# Fitting an antibody to a NOP52 variant

How does one antibody surface suit both oily and water-loving chemistry? This site on a nucleolar protein NOP52 variant from Hypocreales fungi sets aromatic side chains beside positive charges and a small polar loop. A binder has to cover the rings while replacing the hydrogen bonds that buried polar groups would otherwise make with water.

The target sequence is: MAATALPFIRNLASSNSKLRTQSISTLESYLSTRQTLPRDEAQKLWTGLFYALWMSDRARAQQHLADRIASLAPPDAGLESWYASFWEVISRQWSSIDALRLDKFLLLVRRLLAAQVRWAVRSGEFGLVAGVLKC

The starting antibody Fv, with its heavy and light variable domains, is: VH: EVQLVQSGAEVKKPGESLKISCKGSGYTFTDYDIGWVRQMPGKGLEWMGFIAVEKGGTNYAPSFQGQVTISADKSISTAYLQWSSLKASDTAMYYCARMEPLGLFEDTPSWGQGTLVTVSS VL: DIQMTQSPSSLSASVGDRVTITCRASQSILDDLAWYQQKPGKAPKLLIYAASSLQSGVPSRFSGSGSGTDFTLTISSLQPEDFATYYCQQNANLRYTFGQGTKVEIK

Structure prediction before any mutation:
Amino acid sequence: MAATALPFIRNLASSNSKLRTQSISTLESYLSTRQTLPRDEAQKLWTGLFYALWMSDRARAQQHLADRIASLAPPDAGLESWYASFWEVISRQWSSIDALRLDKFLLLVRRLLAAQVRWAVRSGEFGLVAGVLKC
Amino acid sequence: EVQLVQSGAEVKKPGESLKISCKGSGYTFTDYDIGWVRQMPGKGLEWMGFIAVEKGGTNYAPSFQGQVTISADKSISTAYLQWSSLKASDTAMYYCARMEPLGLFEDTPSWGQGTLVTVSS
Amino acid sequence: DIQMTQSPSSLSASVGDRVTITCRASQSILDDLAWYQQKPGKAPKLLIYAASSLQSGVPSRFSGSGSGTDFTLTISSLQPEDFATYYCQQNANLRYTFGQGTKVEIK
Repeated sequence: MAATALPFIRNLASSNSKLRTQSISTLESYLSTRQTLPRDEAQKLWTGLFYALWMSDRARAQQHLADRIASLAPPDAGLESWYASFWEVISRQWSSIDALRLDKFLLLVRRLLAAQVRWAVRSGEFGLVAGVLKC
Repeated sequence: EVQLVQSGAEVKKPGESLKISCKGSGYTFTDYDIGWVRQMPGKGLEWMGFIAVEKGGTNYAPSFQGQVTISADKSISTAYLQWSSLKASDTAMYYCARMEPLGLFEDTPSWGQGTLVTVSS
Repeated sequence: DIQMTQSPSSLSASVGDRVTITCRASQSILDDLAWYQQKPGKAPKLLIYAASSLQSGVPSRFSGSGSGTDFTLTISSLQPEDFATYYCQQNANLRYTFGQGTKVEIK
């Protein structure tokens, strides 16, 4: 993976919660400009976001961070890659989620599924929802 | 220069407790994870788990969950691996390693020199 | 968990031989694969990161290839100092699983 996302990914791994929050804001701006989003790049971004959520240790901060992450999206042209990569990454990481962290990741999953369903409804592409449910 | 210096070899009996250490220097200790790796005599490398030093979050490999405790004291740049009750099967070399989170960075992991723990009745 | 299966578990080779070691992941890990060399009594030494990137200071006779699930470490011309045990490790998820190792011995 090229270092195009490296500065704000490094801050996602930061111990400073303000830098992590700023990194998410930077990522939001980055995504808003992406007309295309390569699958490999989207997977690295979701991996960084997974680690950021995994590291969060306060209950209120966990819900807020999960909601903030769930609100991230590229333009509609990139959403297929964005959502597909989310499911690939969460599946790869799932065995690493202990019981203490499970609730925040279930929240994230519910939010992402809801966002994907809303996208399918507004686009008229109900096959996207059926595909996710069969998985 | 990045260095991880581990505590010295230990000879223990079953049932005794033990805490071994890994002191980091030459870098910002809280910016990295510290992982622990077991190598039983004549065997391969086994990942035990790690600590995300800044927040204290830990992740354990399934076979080590509940068997050891990984901790850190960031005021002295030191990570620990701890047993409450040693078994003869804990006889092994134990390495610490400075790890970047997942495959997100190109930084080189650094390894400690190892701590030999011998547990015999 | 992501299982890492190395092959072969050991091999015998002569100086100058081309040596190939494989590592298979039980699910896709993209390029999040490292290769380590370990000599007796020493800590592991990183050779290859990101599947194919050569670590600074590692001789160019070492190369890595692959992505997804199938990975290869190649030593193009084995040298006396290369007799060691080699491990792959995934860093795609937080379990950081090692392969079981491949011992390269003098023939």

Every structure and effect described here comes from a computed assessment of the interface, not from measurement. Numbering is sequential along each chain. Binder residues are marked heavy or light, and all others belong to the target. Each candidate is built on and compared with the best design so far, and its mutations carry forward only where stated.

## The aromatic patch and its edges

Light Leu94 rests against Phe50, Tyr51, Trp54 and Ser96, while heavy Asp107 forms a salt bridge with Arg10. Is the predicted effect on affinity of mutating light leucine 94 to phenylalanine and heavy aspartate 107 to tyrosine positive, negative, or null?

Strongly negative. The binder can no longer be placed reliably, so its contacts are unknown. Removing the charge or crowding the patch could each be responsible.

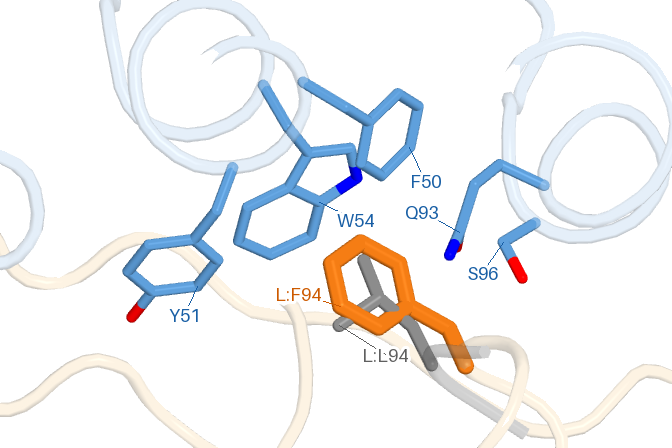
Light leucine 94 (gray) to phenylalanine (orange), overlaid on the earlier pose, with the target's Phe50, Tyr51 and Trp54 in blue. The close-ups each come from a single predicted structure, whose polar contacts are dashed; the text follows the consensus of the predictions, so the two can differ.

Heavy Phe105 lies against Ile9, Arg10 and Ala13. If the binder carried heavy phenylalanine 105 to glycine, plus light leucine 94 to isoleucine on the aromatic patch, would its predicted binding get stronger?

No, it would stay about the same. Heavy Gly105 only grazes Arg10, and light Ile94 loses Phe50. New hydrogen bonds from the heavy chain's backbone to the Ser14 to Asn16 loop may compensate.

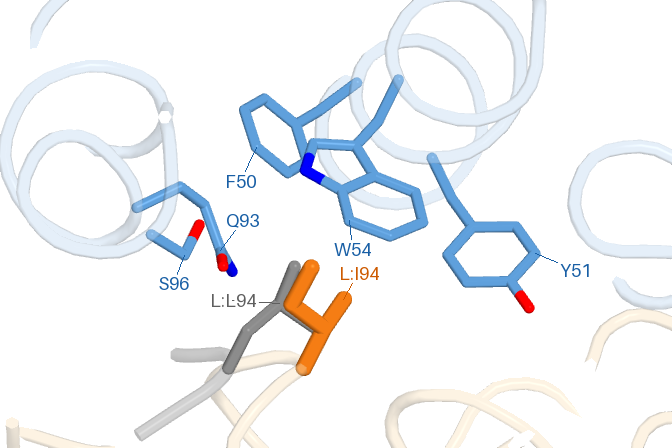
Light leucine 94 to isoleucine, beside Phe50, Tyr51 and Trp54.

The backbone of heavy Thr58 hydrogen-bonds to Arg101, while heavy Asn59 touches Trp54 and bonds to the Ser96 backbone. Would heavy threonine 58 to methionine and heavy asparagine 59 to phenylalanine make the binder better?

Probably not; it looks worse. The new ring meets Trp54 and Ser96, but both hydrogen bonds disappear, apparently a poor trade.

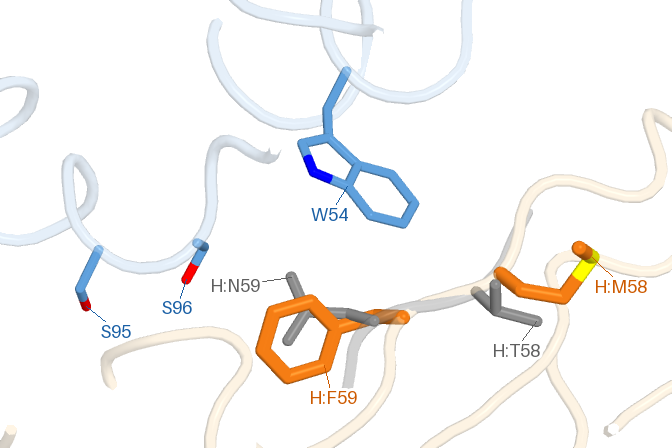
Heavy threonine 58 to methionine and asparagine 59 to phenylalanine, with Trp54 and Ser96.

## Around Arg10 and Tyr51

Heavy Asp33 hydrogen-bonds to Tyr51, and heavy Glu100 has no consistent partner on the target. Would heavy aspartate 33 to tyrosine and heavy glutamate 100 to glutamine disrupt binding?

No, predicted binding improves greatly, and both carry forward. Heavy Tyr33 bonds to the Ala13 backbone and lies against Ser15, Tyr51 and Met55, while heavy Gln100 reaches Arg10. The binder shifts, and the backbones of heavy Thr30 and Asp31 bond to the Ser14 to Asn16 loop. Tyrosine's ring and hydroxyl plausibly suit this boundary between oily and polar surface, though neither mutation can take the credit alone.

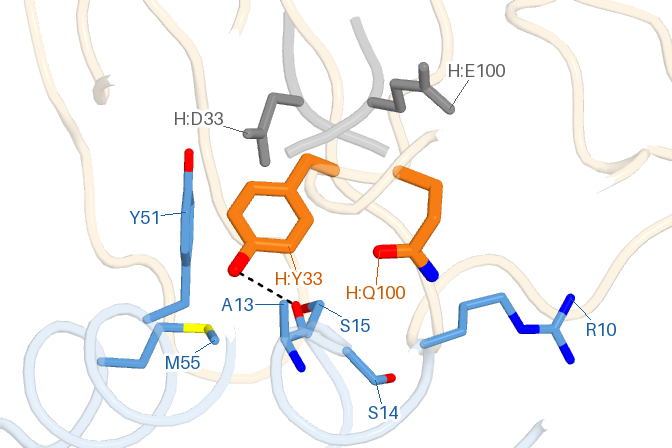
Heavy aspartate 33 to tyrosine and glutamate 100 to glutamine, with Arg10, Ala13, Tyr51 and Met55.

In this pose, heavy Leu104 has lost its hold on Ile9 and Thr47. Is the predicted effect of heavy leucine 104 to glutamate positive, negative, or null?

Positive, and the mutation is kept. The glutamate only brushes Ala5, Leu6 and Arg10, but heavy Gln100 gains a hydrogen bond to the Arg10 backbone. An acid near arginine may serve better than an unused greasy group, even though light Asp31 loses its salt bridge to Lys44.

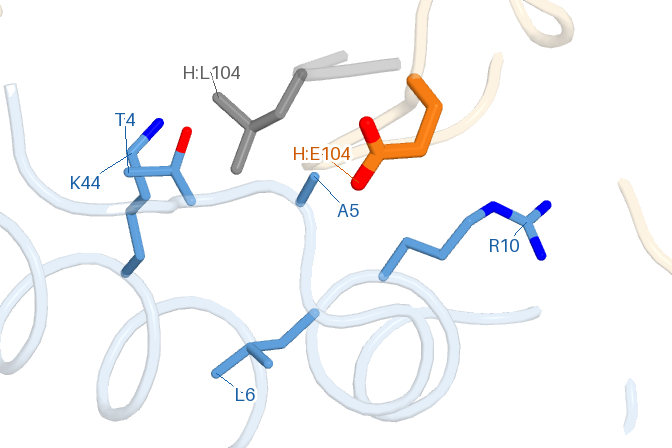
Heavy leucine 104 to glutamate, near Ala5, Leu6 and Arg10.

Light Leu94 still covers the aromatic patch and Ser96, its backbone now bonded to Gln93. Would light leucine 94 to isoleucine, on its own, strengthen predicted binding?

No, it would stay about the same. Isoleucine keeps the aromatic contacts and the backbone bond, suggesting that the patch tolerates either branching pattern.

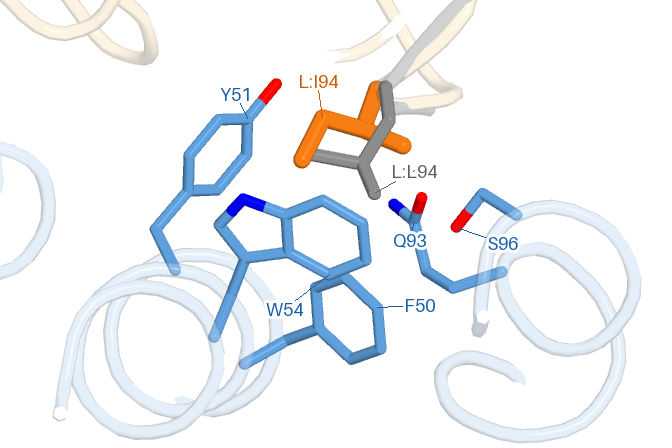
Light leucine 94 to isoleucine, with Phe50, Tyr51, Trp54 and Gln93.

## The Ser15 loop and neighboring helices

Heavy Lys55 skims Ser17 and Asp57, and heavy Thr58 now only grazes Trp54 and Arg101. Would heavy lysine 55 to phenylalanine and heavy threonine 58 to valine improve the binder?

Probably not; the prediction is worse. Valine stays peripheral, while phenylalanine lies along Trp54 through Asp57 and bonds to Ser15 through its backbone. Other heavy chain hydrogen bonds to Ser15, Asn16 and Ser17 vanish, which may outweigh the added packing.

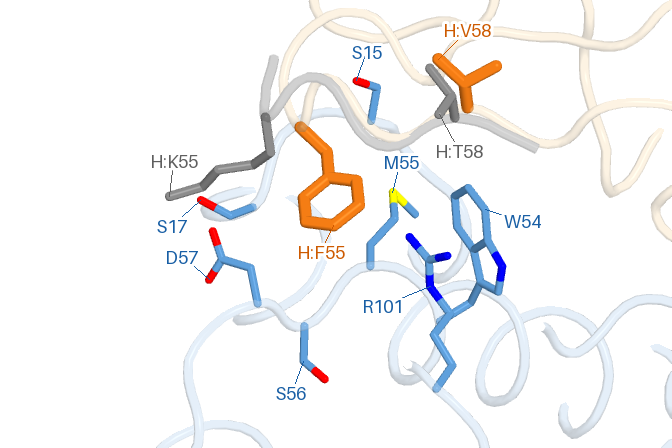
Heavy lysine 55 to phenylalanine and threonine 58 to valine, with Ser15, Trp54 and Asp57.

Heavy Tyr33 and heavy Gln100 bond to the backbones of Ala13 and Arg10, respectively. Would heavy tyrosine 33 to phenylalanine and heavy glutamine 100 to proline disrupt binding?

Yes, severely, according to the prediction. Phenylalanine retains only Met55, and proline makes no lasting contact. Neither side chain can donate a hydrogen bond, a likely part of the cost, and proline may also distort its loop.

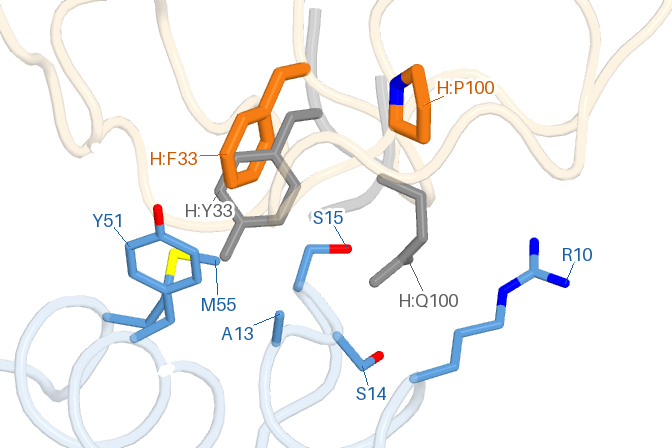
Heavy tyrosine 33 to phenylalanine and glutamine 100 to proline, with Arg10, Ala13 and Met55.

Heavy Tyr32 bonds through its backbone to Ser15, and heavy Leu102 nestles among Ile9, Arg10, Ala13, Lys44 and Thr47. Do heavy tyrosine 32 to alanine and heavy leucine 102 to glutamine have a positive, negative, or null effect on computed affinity?

A strongly negative one. Alanine loses the Ser15 bond. Glutamine bonds to the Lys44 backbone but leaves Ile9, Arg10 and Ala13, so that surface may prefer a hydrophobic partner.

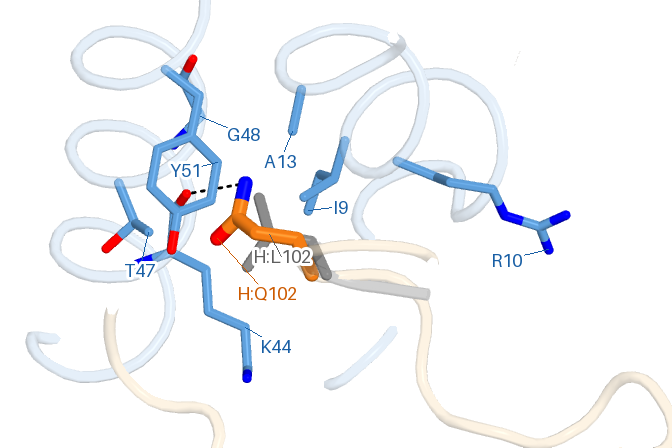
Heavy leucine 102 to glutamine, among Ile9, Ala13, Lys44 and Thr47.

Heavy Glu54 touches Asn16 and hydrogen-bonds to both the side chain and backbone of Ser17. If the binder carried heavy glutamate 54 to tyrosine, would predicted binding get stronger?

No, it would weaken sharply. Tyrosine keeps a backbone bond to Ser15 and rests on Ser15 and Asn16, but the Ser17 bonds are gone. A carboxylate can accept both, which a phenol here apparently cannot.

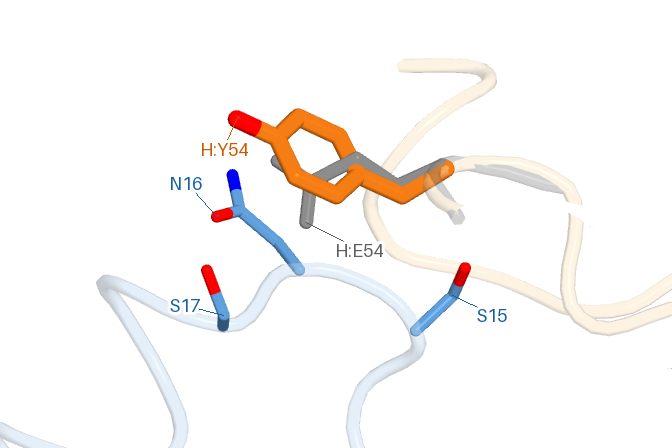
Heavy glutamate 54 to tyrosine, beside Ser15, Asn16 and Ser17.

## Across Tyr51 and Trp54

Heavy Gly57 hardly reaches Trp54 and Arg101, while light Leu94 sits on the aromatic patch. Would heavy glycine 57 to alanine and light leucine 94 to methionine make the binder better?

Probably, yes, and both join the best design so far. Alanine settles against Trp54, and methionine covers the same residues as leucine, without the backbone bond to Gln93. The added methyl group, the more flexible side chain, or both may improve the fit.

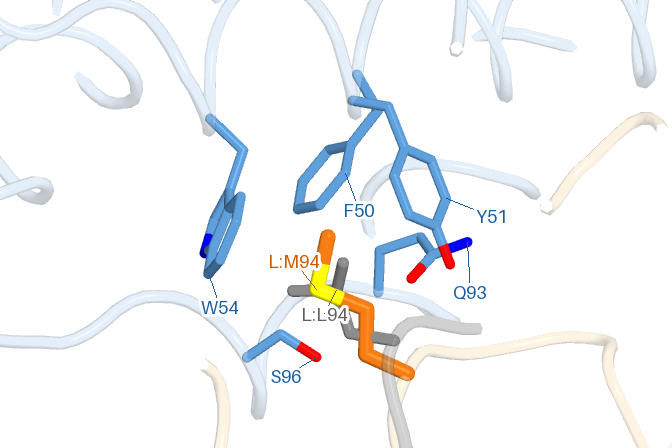
Light leucine 94 to methionine, with Phe50, Tyr51, Trp54 and Ser96.

Heavy Pro101 fits against Ala13 and Tyr51. Would heavy proline 101 to leucine disrupt binding?

Yes, the predicted loss is large. Leucine keeps Tyr51 but loses Ala13, and heavy Gln100 lets go of the Arg10 backbone. Proline's rigid ring probably holds this loop in shape.

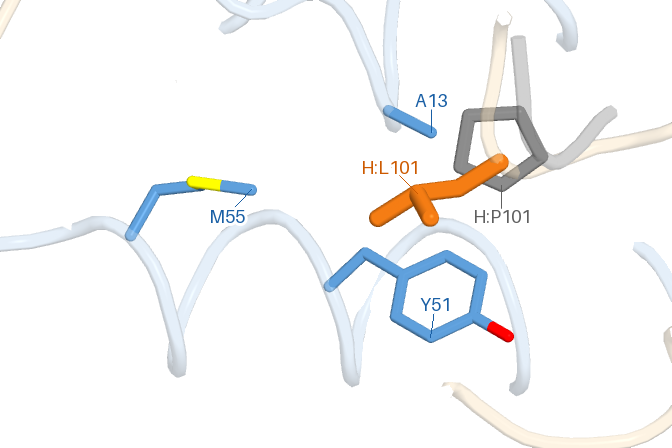
Heavy proline 101 to leucine, near Ala13, Tyr51 and Met55.

Heavy Tyr33 spans Ala13, Ser15, Tyr51 and Met55, and light Tyr96 hydrogen-bonds to Tyr51. Is the expected effect of heavy tyrosine 33 to valine with light tyrosine 96 to leucine positive, negative, or null?

Negative. Valine scarcely reaches Met55, and leucine finds no stable partner. Both lack tyrosine's length and hydroxyl, which probably explains the lost contacts.

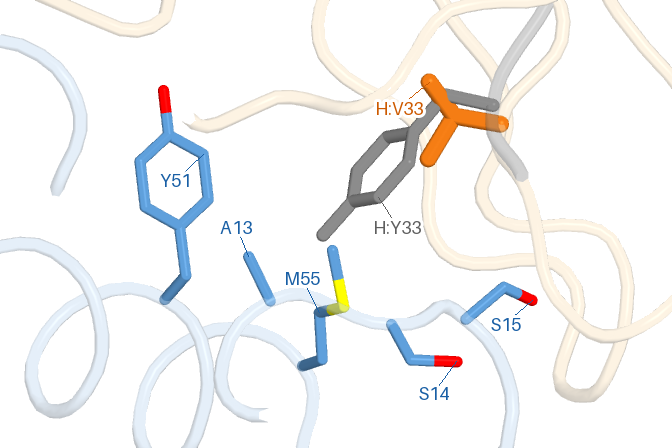
Heavy tyrosine 33 to valine, with Ala13, Ser15, Tyr51 and Met55.

Heavy Asn59 leans on Trp54, and heavy Pro101 on Ala13 and Tyr51. With heavy asparagine 59 to glutamine and heavy proline 101 to valine, would predicted binding get stronger?

No, it would weaken instead. Glutamine gains a bond to the Ser96 backbone, but the Ala13 contact and heavy Gln100's bond to Arg10 disappear. Leucine at heavy position 101 causes the same losses, again suggesting a structural role for proline.

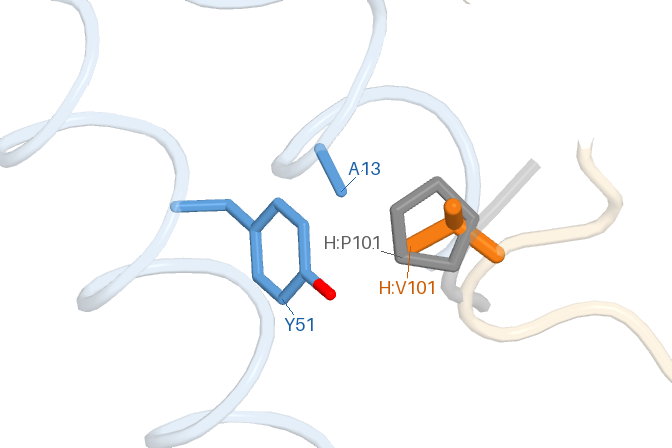
Heavy proline 101 to valine, beside Ala13 and Tyr51.

## The rim near Trp54 and Arg92

Heavy Thr58 brushes Trp54, and light Tyr96 bonds to Tyr51. Would heavy threonine 58 to serine and light tyrosine 96 to asparagine make a better binder?

Probably not; it looks unchanged. Serine still brushes Trp54, and the Tyr51 bond goes at no evident cost. This hints that the heavy tyrosine matters more when heavy Tyr33 and light Tyr96 are replaced together.

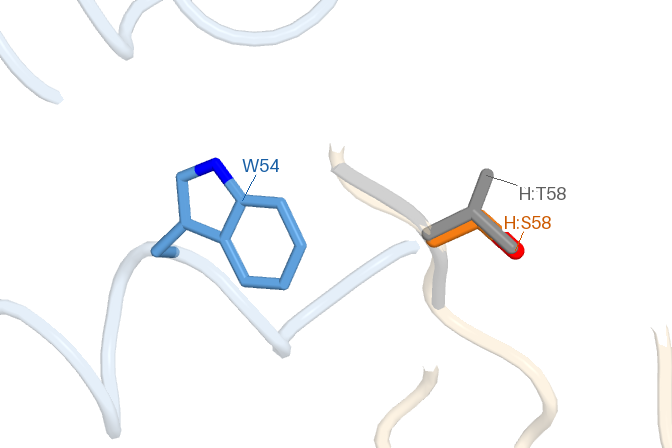
Heavy threonine 58 to serine, near Trp54.

Heavy Ala57 touches Trp54, and the backbone of light Ala92 bonds to Gln93. Would heavy alanine 57 to isoleucine and light alanine 92 to glutamate disrupt binding?

Yes, predicted binding falls steeply. Isoleucine adds contact with Met55 and glutamate forms a salt bridge with the target's Arg92, yet hydrogen bonds to Gln93, Ser15 and the Arg92 backbone are lost. Extra bulk at either position may push neighbors out of place.

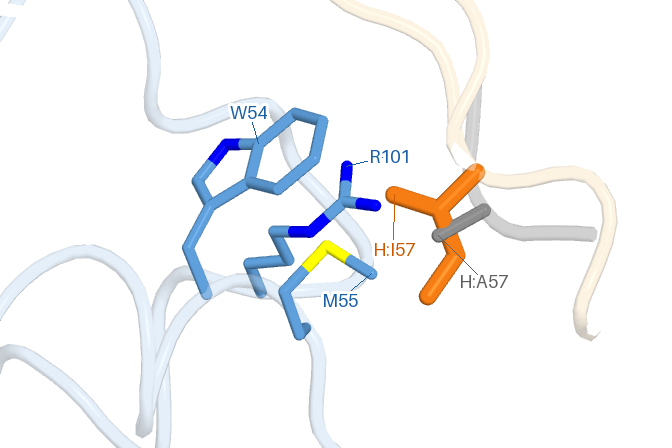
Heavy alanine 57 to isoleucine, with Trp54, Met55 and Arg101.

Heavy Thr58 remains at the fringe of Trp54. Is the predicted effect of heavy threonine 58 to arginine positive, negative, or null?

Essentially null. Arginine makes only glancing contact with Trp54 and Arg101, and presumably stays mostly in water.

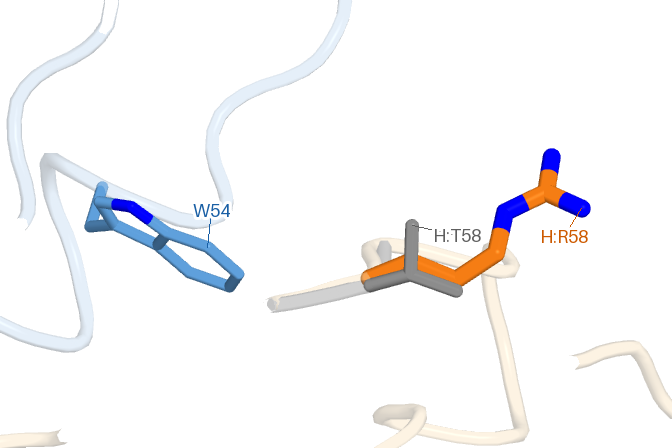
Heavy threonine 58 to arginine, beside Trp54.

## The whole interface

The best design overall combines heavy aspartate 33 to tyrosine, glycine 57 to alanine, glutamate 100 to glutamine and leucine 104 to glutamate with light leucine 94 to methionine. It is predicted to be far better than the start, and its interface is modelled with confidence.

Its sequence is: VH: EVQLVQSGAEVKKPGESLKISCKGSGYTFTDYYIGWVRQMPGKGLEWMGFIAVEKGATNYAPSFQGQVTISADKSISTAYLQWSSLKASDTAMYYCARMQPLGEFEDTPSWGQGTLVTVSS VL: DIQMTQSPSSLSASVGDRVTITCRASQSILDDLAWYQQKPGKAPKLLIYAASSLQSGVPSRFSGSGSGTDFTLTISSLQPEDFATYYCQQNANMRYTFGQGTKVEIK

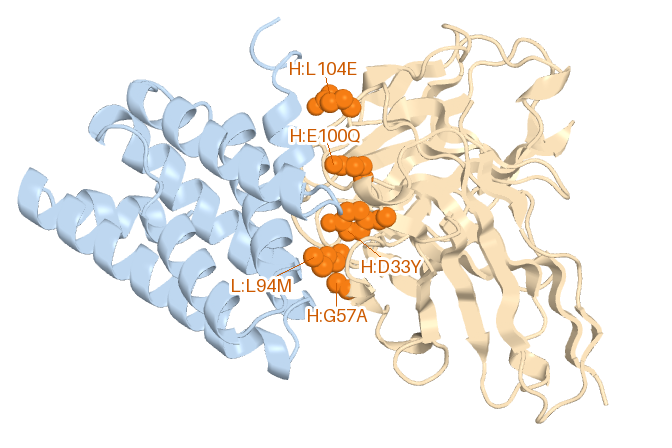
The final complex, with the target pale blue, the binder pale orange and the mutated side chains as orange spheres.

On the aromatic patch, the predictions favor a medium-sized, nonaromatic hydrophobic residue at light 94 and a small one at heavy 57. Around Ala13 and Tyr51, they favor tyrosine at heavy 33, proline at heavy 101 and leucine at heavy 102. The polar edges suit heavy Glu54 at Ser17, and heavy Gln100, Glu104 and Asp107 near Arg10. Single mutations support the preferences at heavy 54, 101 and 104; the rest are inferred from paired changes.

Heavy 58 and light 96 look more tolerant. Elsewhere, the predictions argue against replacing the proline, enlarging heavy Ala57 and light Ala92 together, or adding packing at the expense of the hydrogen bonds along Ser14 to Ser17.